Nanobody variants against a Pontibacter cyclase

The target is a cyclase from Pontibacter: MGYLLIRHEVNDFDHWKTAYNEHKGAREKAGLRDLYLLQNKYNHNEVVILFETENDHRAQDFIESEDLKKAMERAGVVGMPEIRMLEGESAHV

The binder starts as this nanobody, numbered sequentially along its chain: ELQLVESGGGLVQAGGSLTVSCAASGRLPGILSAAWSRQAPGKERELVAGIALWGKAHYADTVKGRFTISRDNAKNTLYLQMNSLKPEDTAMYYCAASLDSTVVEDSRYTYWGQGTQVTVSG

Co-folded model of the target and the binder:
């Protein structure tokens, strides 16, 4: 099971959240399932999102796509997002 | 395992051009930052060019306008096109990669190739 972690700052969380919700179809087509959407307690415009991924190649193609670049720009993402492709197992025993 | 293998090095006359390539194999998805660094004998390794998400590239001042970094994700290959070569460009050229999208400093790349020698004769 694969995972995708994205961390970035945004200009305005409410604006970003609206754009994030509107872009859900693109994430679903790339095989991403939203697990957690988190904000820094002391800077609500710092956003961390964790996804489950069906396929590493589709996830990487999505990350590198012009569509995501433009979507992040329209959503007010500041700078280059921090992105990690991860694998793991359940910590719940 | 992610493995990086450089090729395309050789002997070239000053003013000439050369392209070096880096093939990635193993766990191929996940490279989000990549670079070329070089090391001449007796010198520290230095970053020559890096490429990050969405093709954003950066270059050392000593190679700007002469070198171009590029990446072909379909082939999992990183390229460095070197034009207007100078004897000072003589070095072992190393491919580097990171699974982190924000890496731009030589010390933060975690995967390295074995290098390919580029020798520029005057």

Nothing here is measured in an experiment; the structures and the effects on binding are all computed predictions.

What happens when the binder takes W to V at position 54 in CDR2 and L to W at position 99 in CDR3? The variant is a far poorer predicted binder. In the starting design, W54 hydrogen-bonds to the backbone of target I63 and lies against target E64, L68, K69, M72, M80 and P81, while L99 only grazes the target. Valine can supply neither that bond nor that breadth, a likely cause, though the edits are not separated and the variant has no reliable modelled pose. The start remains the parent sequence, the one on which the next variant is built.

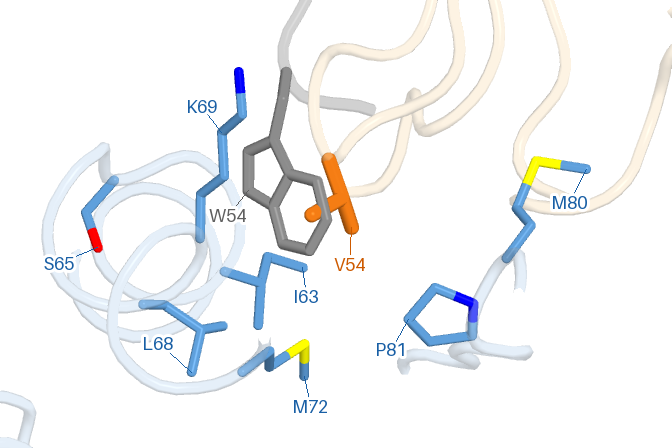
W to V at position 54 is shown near target I63, L68, M72 and M80, with the old side chain gray, the new one orange and target residues blue. In every panel, a dashed line is a polar contact in that particular model; the text follows the consensus of the predictions, so the two can differ.

How does P to Y at position 29 in CDR1 fare? It comes out ahead in the prediction. Proline rests against D56 and H57 in a target helix. Tyrosine keeps those contacts, extends to target Q60 and forms a hydrogen bond with H57. A large ring with a polar tip appears to suit this polar stretch of helix, covering more of it than proline can. This variant becomes the parent sequence.

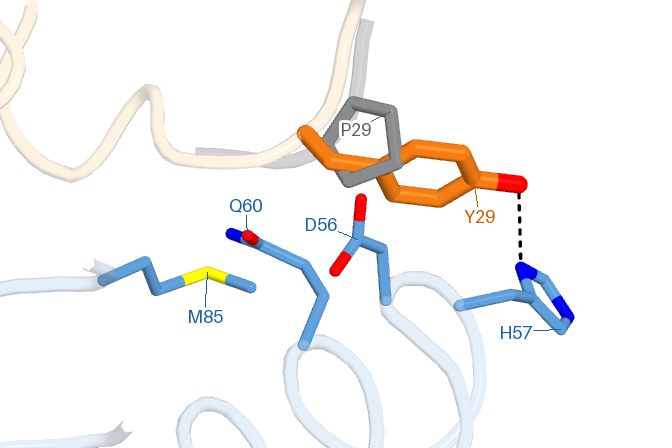
P to Y at position 29 is shown with target D56, H57, Q60 and M85.

What follows from I to L at position 31 in CDR1 with S to M at position 101 in CDR3? The prediction puts this pair far behind. In the parent sequence, I31 only brushes target Q60 and E64, whereas S101 hydrogen-bonds to the backbone of target P81 and I83. Serine sits close to that backbone, so a long methionine may not fit. Without a dependable model of the new complex, the part each edit plays stays uncertain.

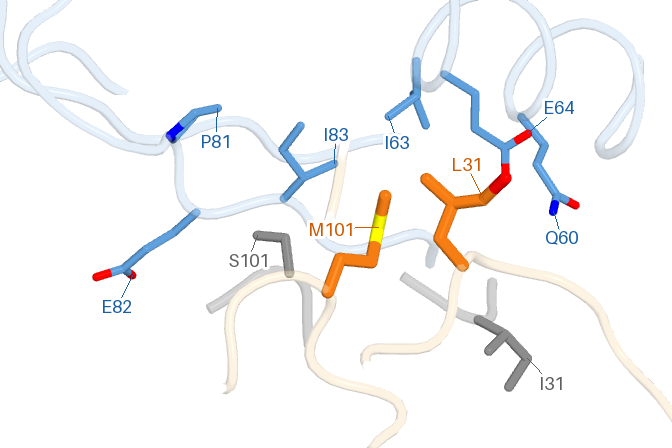
S to M at position 101 and I to L at position 31 appear with target Q60, E64, P81 and I83.

What about W to Y at position 54 together with S to F at position 101? The result is a much poorer predicted binder, with no settled placement on the target. Tyrosine is still aromatic, but it is smaller than the tryptophan that spans target L68, M72 and M80, and its hydrogen-bonding group sits elsewhere. Phenylalanine puts a bulky ring where serine meets the target backbone. Either edit, or both, could account for the loss.

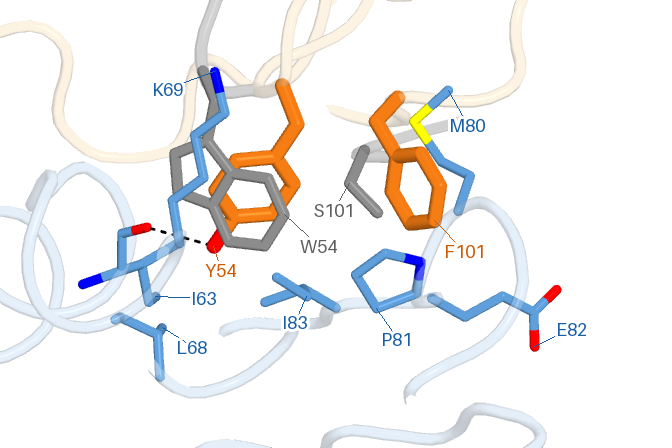
W to Y at position 54 and S to F at position 101 are drawn with target I63, L68, M80, P81 and I83.

How does the binder respond to L to V at position 32 in CDR1, W to I at position 54 and T to H at position 102 in CDR3? It comes out far behind in the prediction. In the parent sequence, L32 touches target I83 and T102 touches target E82; what their replacements touch cannot be said with confidence. Isoleucine is hydrophobic but lacks tryptophan's flat ring and NH group, which makes position 54 the leading suspect.

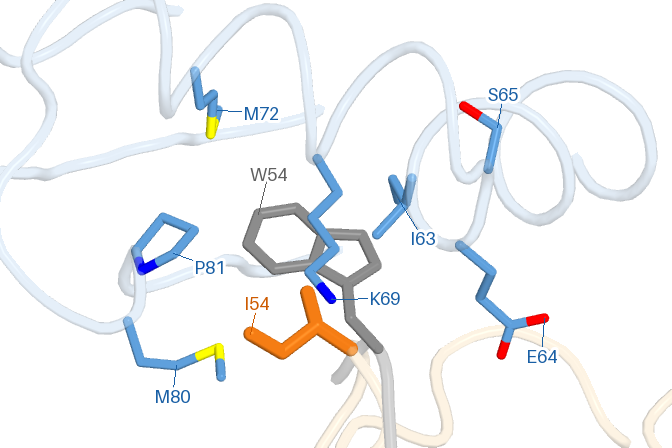
W to I at position 54 is laid onto the earlier design's pose, beside target I63, K69, M72 and M80.

Where do G to P at position 30 in CDR1, L to T at position 53 in CDR2 and S to T at position 101 lead? They give a far poorer predicted binder, whose pose is unresolved. The backbone of binder G30 hydrogen-bonds to target Q60, and proline, which is rigid and has no backbone NH, could disturb that arrangement. Threonine at 53 offers less hydrophobic surface to target I63 and M80, while at 101 it keeps a hydroxyl but adds a branch. No single edit can be blamed.

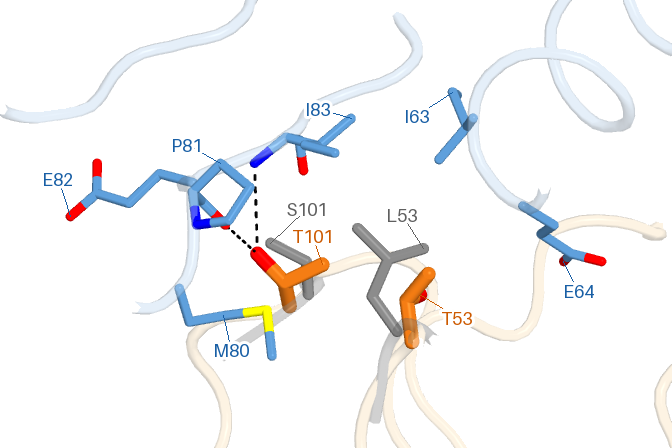
S to T at position 101 and L to T at position 53 are shown with target I63, M80, P81 and I83.

What is the effect of L to Q at position 53, L to Q at position 99 and S to R at position 101? This variant falls far behind in the prediction and yields no trustworthy complex. Binder L99 has little contact to lose. More plausibly, the trouble comes from a polar amide replacing leucine against target I63 and M80, or from a long, charged arginine replacing serine beside the backbone of target P81 and I83.

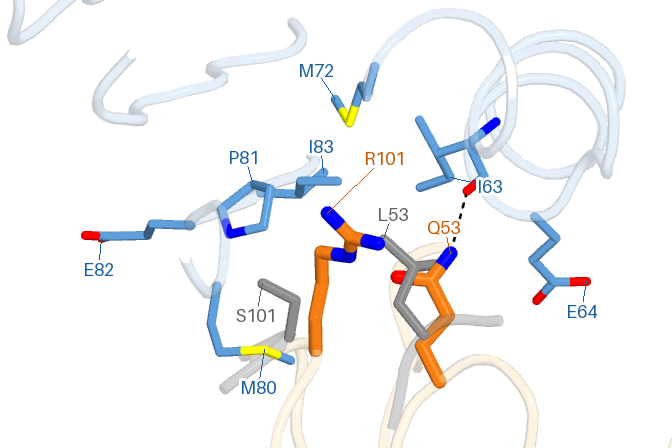
L to Q at position 53 and S to R at position 101 appear among target I63, M72, M80, P81 and I83.

How do Y to R at position 29, G to E at position 30 and L to F at position 53 perform together? The combination is a much poorer predicted binder. It gives up the tyrosine lying along target D56, H57 and Q60, adds an acidic side chain near a helix that already carries acidic residues, and changes the shape presented to target I63 and M80. Any of these could matter, and the modelled pose is too uncertain to choose among them.

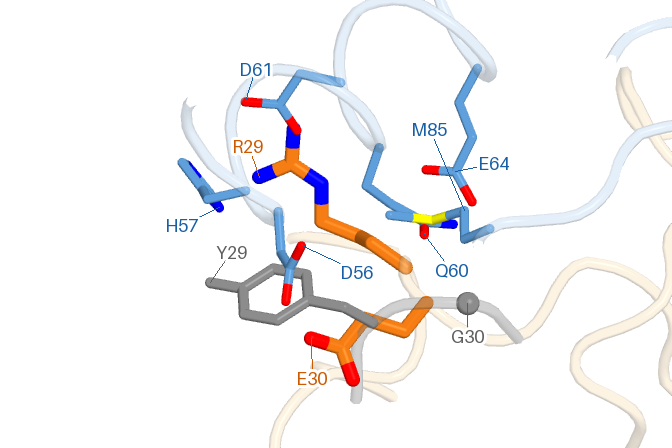
Y to R at position 29 and G to E at position 30 are laid onto the earlier design's pose, near target D56, H57, Q60 and D61.

What does L to A at position 32 do alone? It comes out about level in the prediction. Alanine loses leucine's contact with target I83 and makes no steady one of its own. Elsewhere, binder I31 settles against target I63, while binder Y29 loses its hold on target D56 and H57. CDR1 seems able to rearrange, which suggests that the leucine contact is dispensable. With no clear gain, the parent sequence keeps L32.

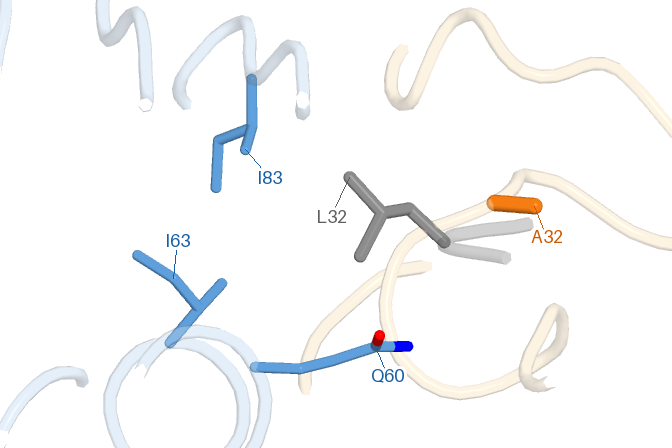
L to A at position 32 is shown with target Q60, I63 and I83.

And Y to T at position 29? The variant is a poorer predicted binder. Threonine touches only target D56, giving up the contacts with H57 and Q60 and the hydrogen bond to H57. Both side chains carry a hydroxyl, so the comparison suggests that tyrosine's reach and ring surface are what count. Y29 stays.

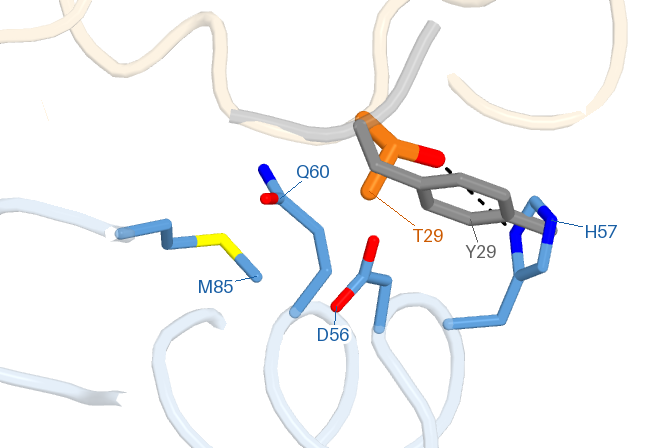
Y to T at position 29 is drawn beside target D56, H57, Q60 and M85.

What happens with S to I at position 101 alone? It comes out behind in the prediction. Serine's hydrogen bonds to the backbone of target P81 and I83 give way to a glancing contact with I83. Binder Y29, in another loop, also loses its bond to target H57 and its contact with Q60. One reading is that the larger, branched side chain fits badly here and shifts the binder enough to loosen CDR1.

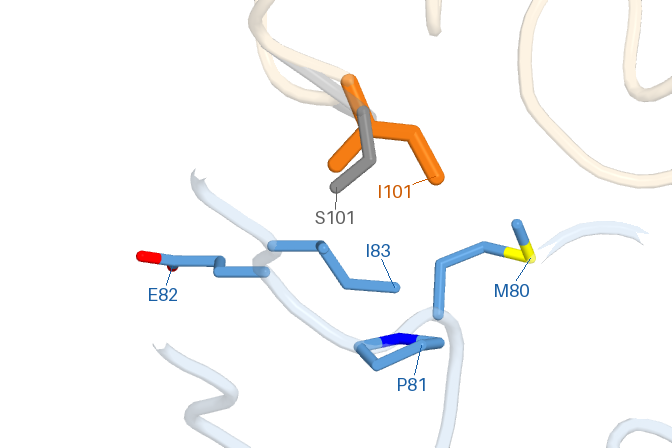
S to I at position 101 is shown with target M80, P81, E82 and I83.

How does CDR3 fare with D to E at position 100, S to L at position 101 and T to F at position 102? The prediction places this variant far behind, without a credible binding pose. In the parent sequence, D100 forms a salt bridge with target R84, S101 bonds to the target backbone and T102 meets target E82. Glutamate preserves the charge, but every edit enlarges a side chain, so the loop may no longer fit along this part of the target.

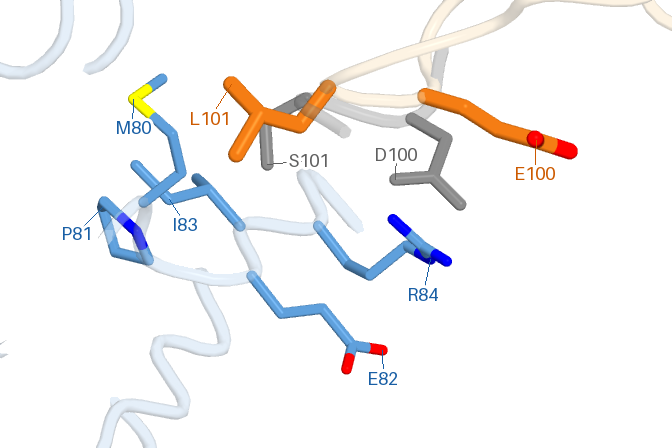
S to L at position 101 and D to E at position 100 appear with target P81, E82, I83 and R84.

What does L to Q at position 53 do by itself? It makes a far poorer predicted binder, one that cannot be placed reliably on the target. Leucine lies against the hydrophobic side chains of target I63 and M80. Glutamine is of similar size, but burying its amide there probably costs hydrogen bonds to water that those side chains cannot replace. This edit alone is enough for a large loss, so it could also explain the earlier variant that includes it.

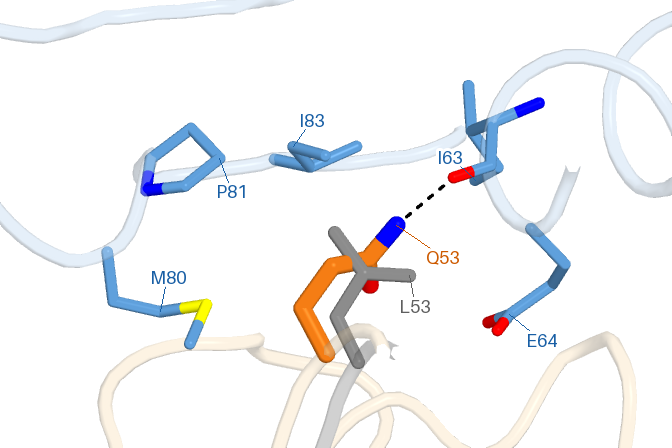
L to Q at position 53 is shown among target I63, E64, M80, P81 and I83.

What comes of L to Y at position 32, W to I at position 54 and S to M at position 101? The variant lands far behind in the prediction, and its contacts cannot be determined. It removes the broad tryptophan surface while enlarging the binder residues at 32 and 101, which both meet target I83. Lost packing and added crowding are both reasonable explanations.

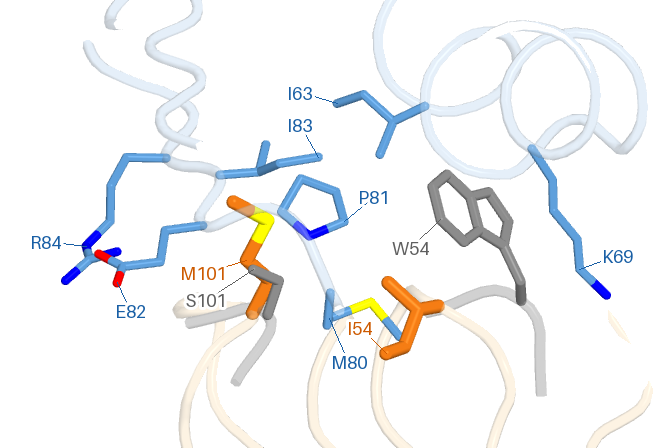
W to I at position 54 and S to M at position 101 are laid onto the earlier design's pose, with target I63, K69, M80 and I83.

What about L to T at position 28 in CDR1, A to D at position 52 in CDR2 and S to A at position 101? This variant is a better predicted binder. Position 28 makes no lasting target contact before or after. D52 reaches target M80, which A52 does not, and A101 trades serine's hydrogen bonds for contact with the same methionine. The backbone of binder L99 gains a hydrogen bond to target R84, while binder K56 leaves target M80 and binder T102 leaves target E82.

The gain cannot be assigned to one edit, but it suggests that small size matters more than a hydroxyl at position 101. All three edits join Y29 in the parent sequence.

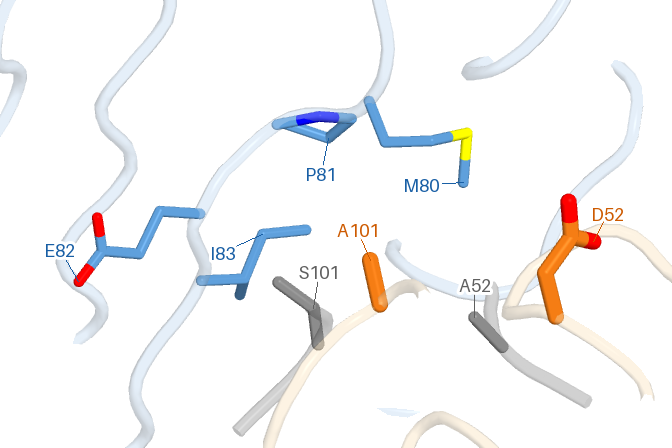
S to A at position 101 and A to D at position 52 are drawn with target M80, P81, E82 and I83.

Where do Y to F at position 29, L to V at position 53 and D to P at position 100 leave the binder? Far behind in the prediction, with no dependable pose. Phenylalanine lacks the hydroxyl of Y29, a residue that hydrogen-bonds to target H57. Valine has less reach than leucine toward target I63, E64 and M80, and proline cannot form the salt bridge with target R84. Each edit may remove something useful, but their shares are unknown.

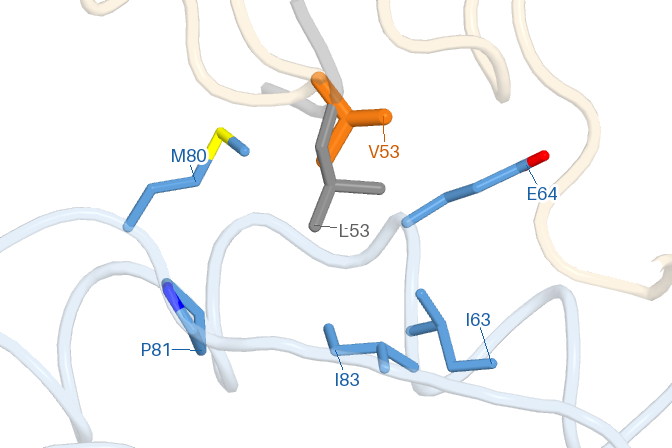
L to V at position 53 is shown with target I63, E64, M80, P81 and I83.

How do D to E at position 52 and L to E at position 99 fare? The pair comes out ahead in the prediction. E52 touches target M80 more lightly than D52 does, E99 keeps the backbone hydrogen bond to target R84, and binder W54 gains a hydrogen bond to the backbone of target S65. A negative charge near R84 may help, but E99 makes no modelled salt bridge, and the edited residues' own contacts do not explain the gain. Both edits enter the parent sequence.

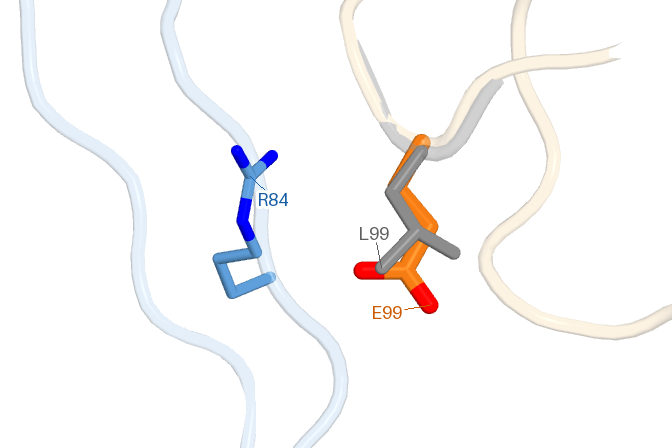
L to E at position 99 is shown beside target R84.

What follows from L to F at position 32 with A to L at position 101? The variant is a far poorer predicted binder, even though both side chains touch more of the target. F32 adds target Q60, I63 and M85 to the contact with I83, and L101 adds target P81 and I83 to the contact with M80. Meanwhile, binder N73 no longer rests against target E64, and binder E99 loses its backbone bond to target R84. The extra bulk may hold other parts of the interface apart, so neither edit is kept.

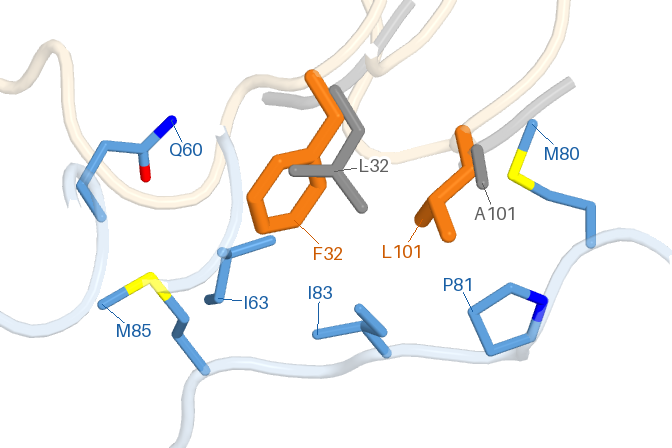
L to F at position 32 and A to L at position 101 appear with target Q60, I63, M80, I83 and M85.

The best design overall is a far better predicted binder than the start and has a confidently modelled interface. It carries L to T at position 28, P to Y at position 29, A to E at position 52, L to E at position 99 and S to A at position 101.

Its sequence is: ELQLVESGGGLVQAGGSLTVSCAASGRTYGILSAAWSRQAPGKERELVAGIELWGKAHYADTVKGRFTISRDNAKNTLYLQMNSLKPEDTAMYYCAASEDATVVEDSRYTYWGQGTQVTVSG

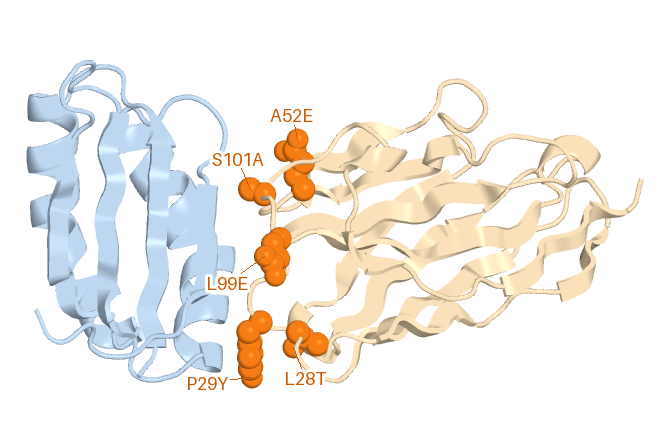
The whole final complex is shown with the target pale blue, the binder pale orange and the side chains that differ from the start as orange spheres.

Against this target, the predictions favor a hydrophobic center in CDR2, with binder L53 against target I63 and M80, and binder W54 spread across target L68, K69, M72, M80 and P81 while bonding to the backbone of I63 and S65. The evidence for leucine is direct; that for tryptophan comes from its contacts and from variants with several edits. In CDR1, they favor a large ring at position 29, where tyrosine covers target D56, H57, Q60 and M85, although its hydrogen bond to H57 is not seen in the final model. The backbones of binder G30 and I31 hold target Q60, and the binder's framework residue N73 bonds to target E64.

In CDR3, the favored design keeps an acidic D100 paired with target R84 and a small residue at position 101, where alanine and serine both appear to fit. Glutamates at binder positions 52 and 99 are favored as a pair, for reasons that remain unclear. The predictions argue against a polar residue at 53, a short one at 29, anything larger than serine at 101 and, less directly, a replacement for W54. Position 32 tolerates alanine, but enlarging it along with position 101 gives a far poorer predicted binder despite the added contacts.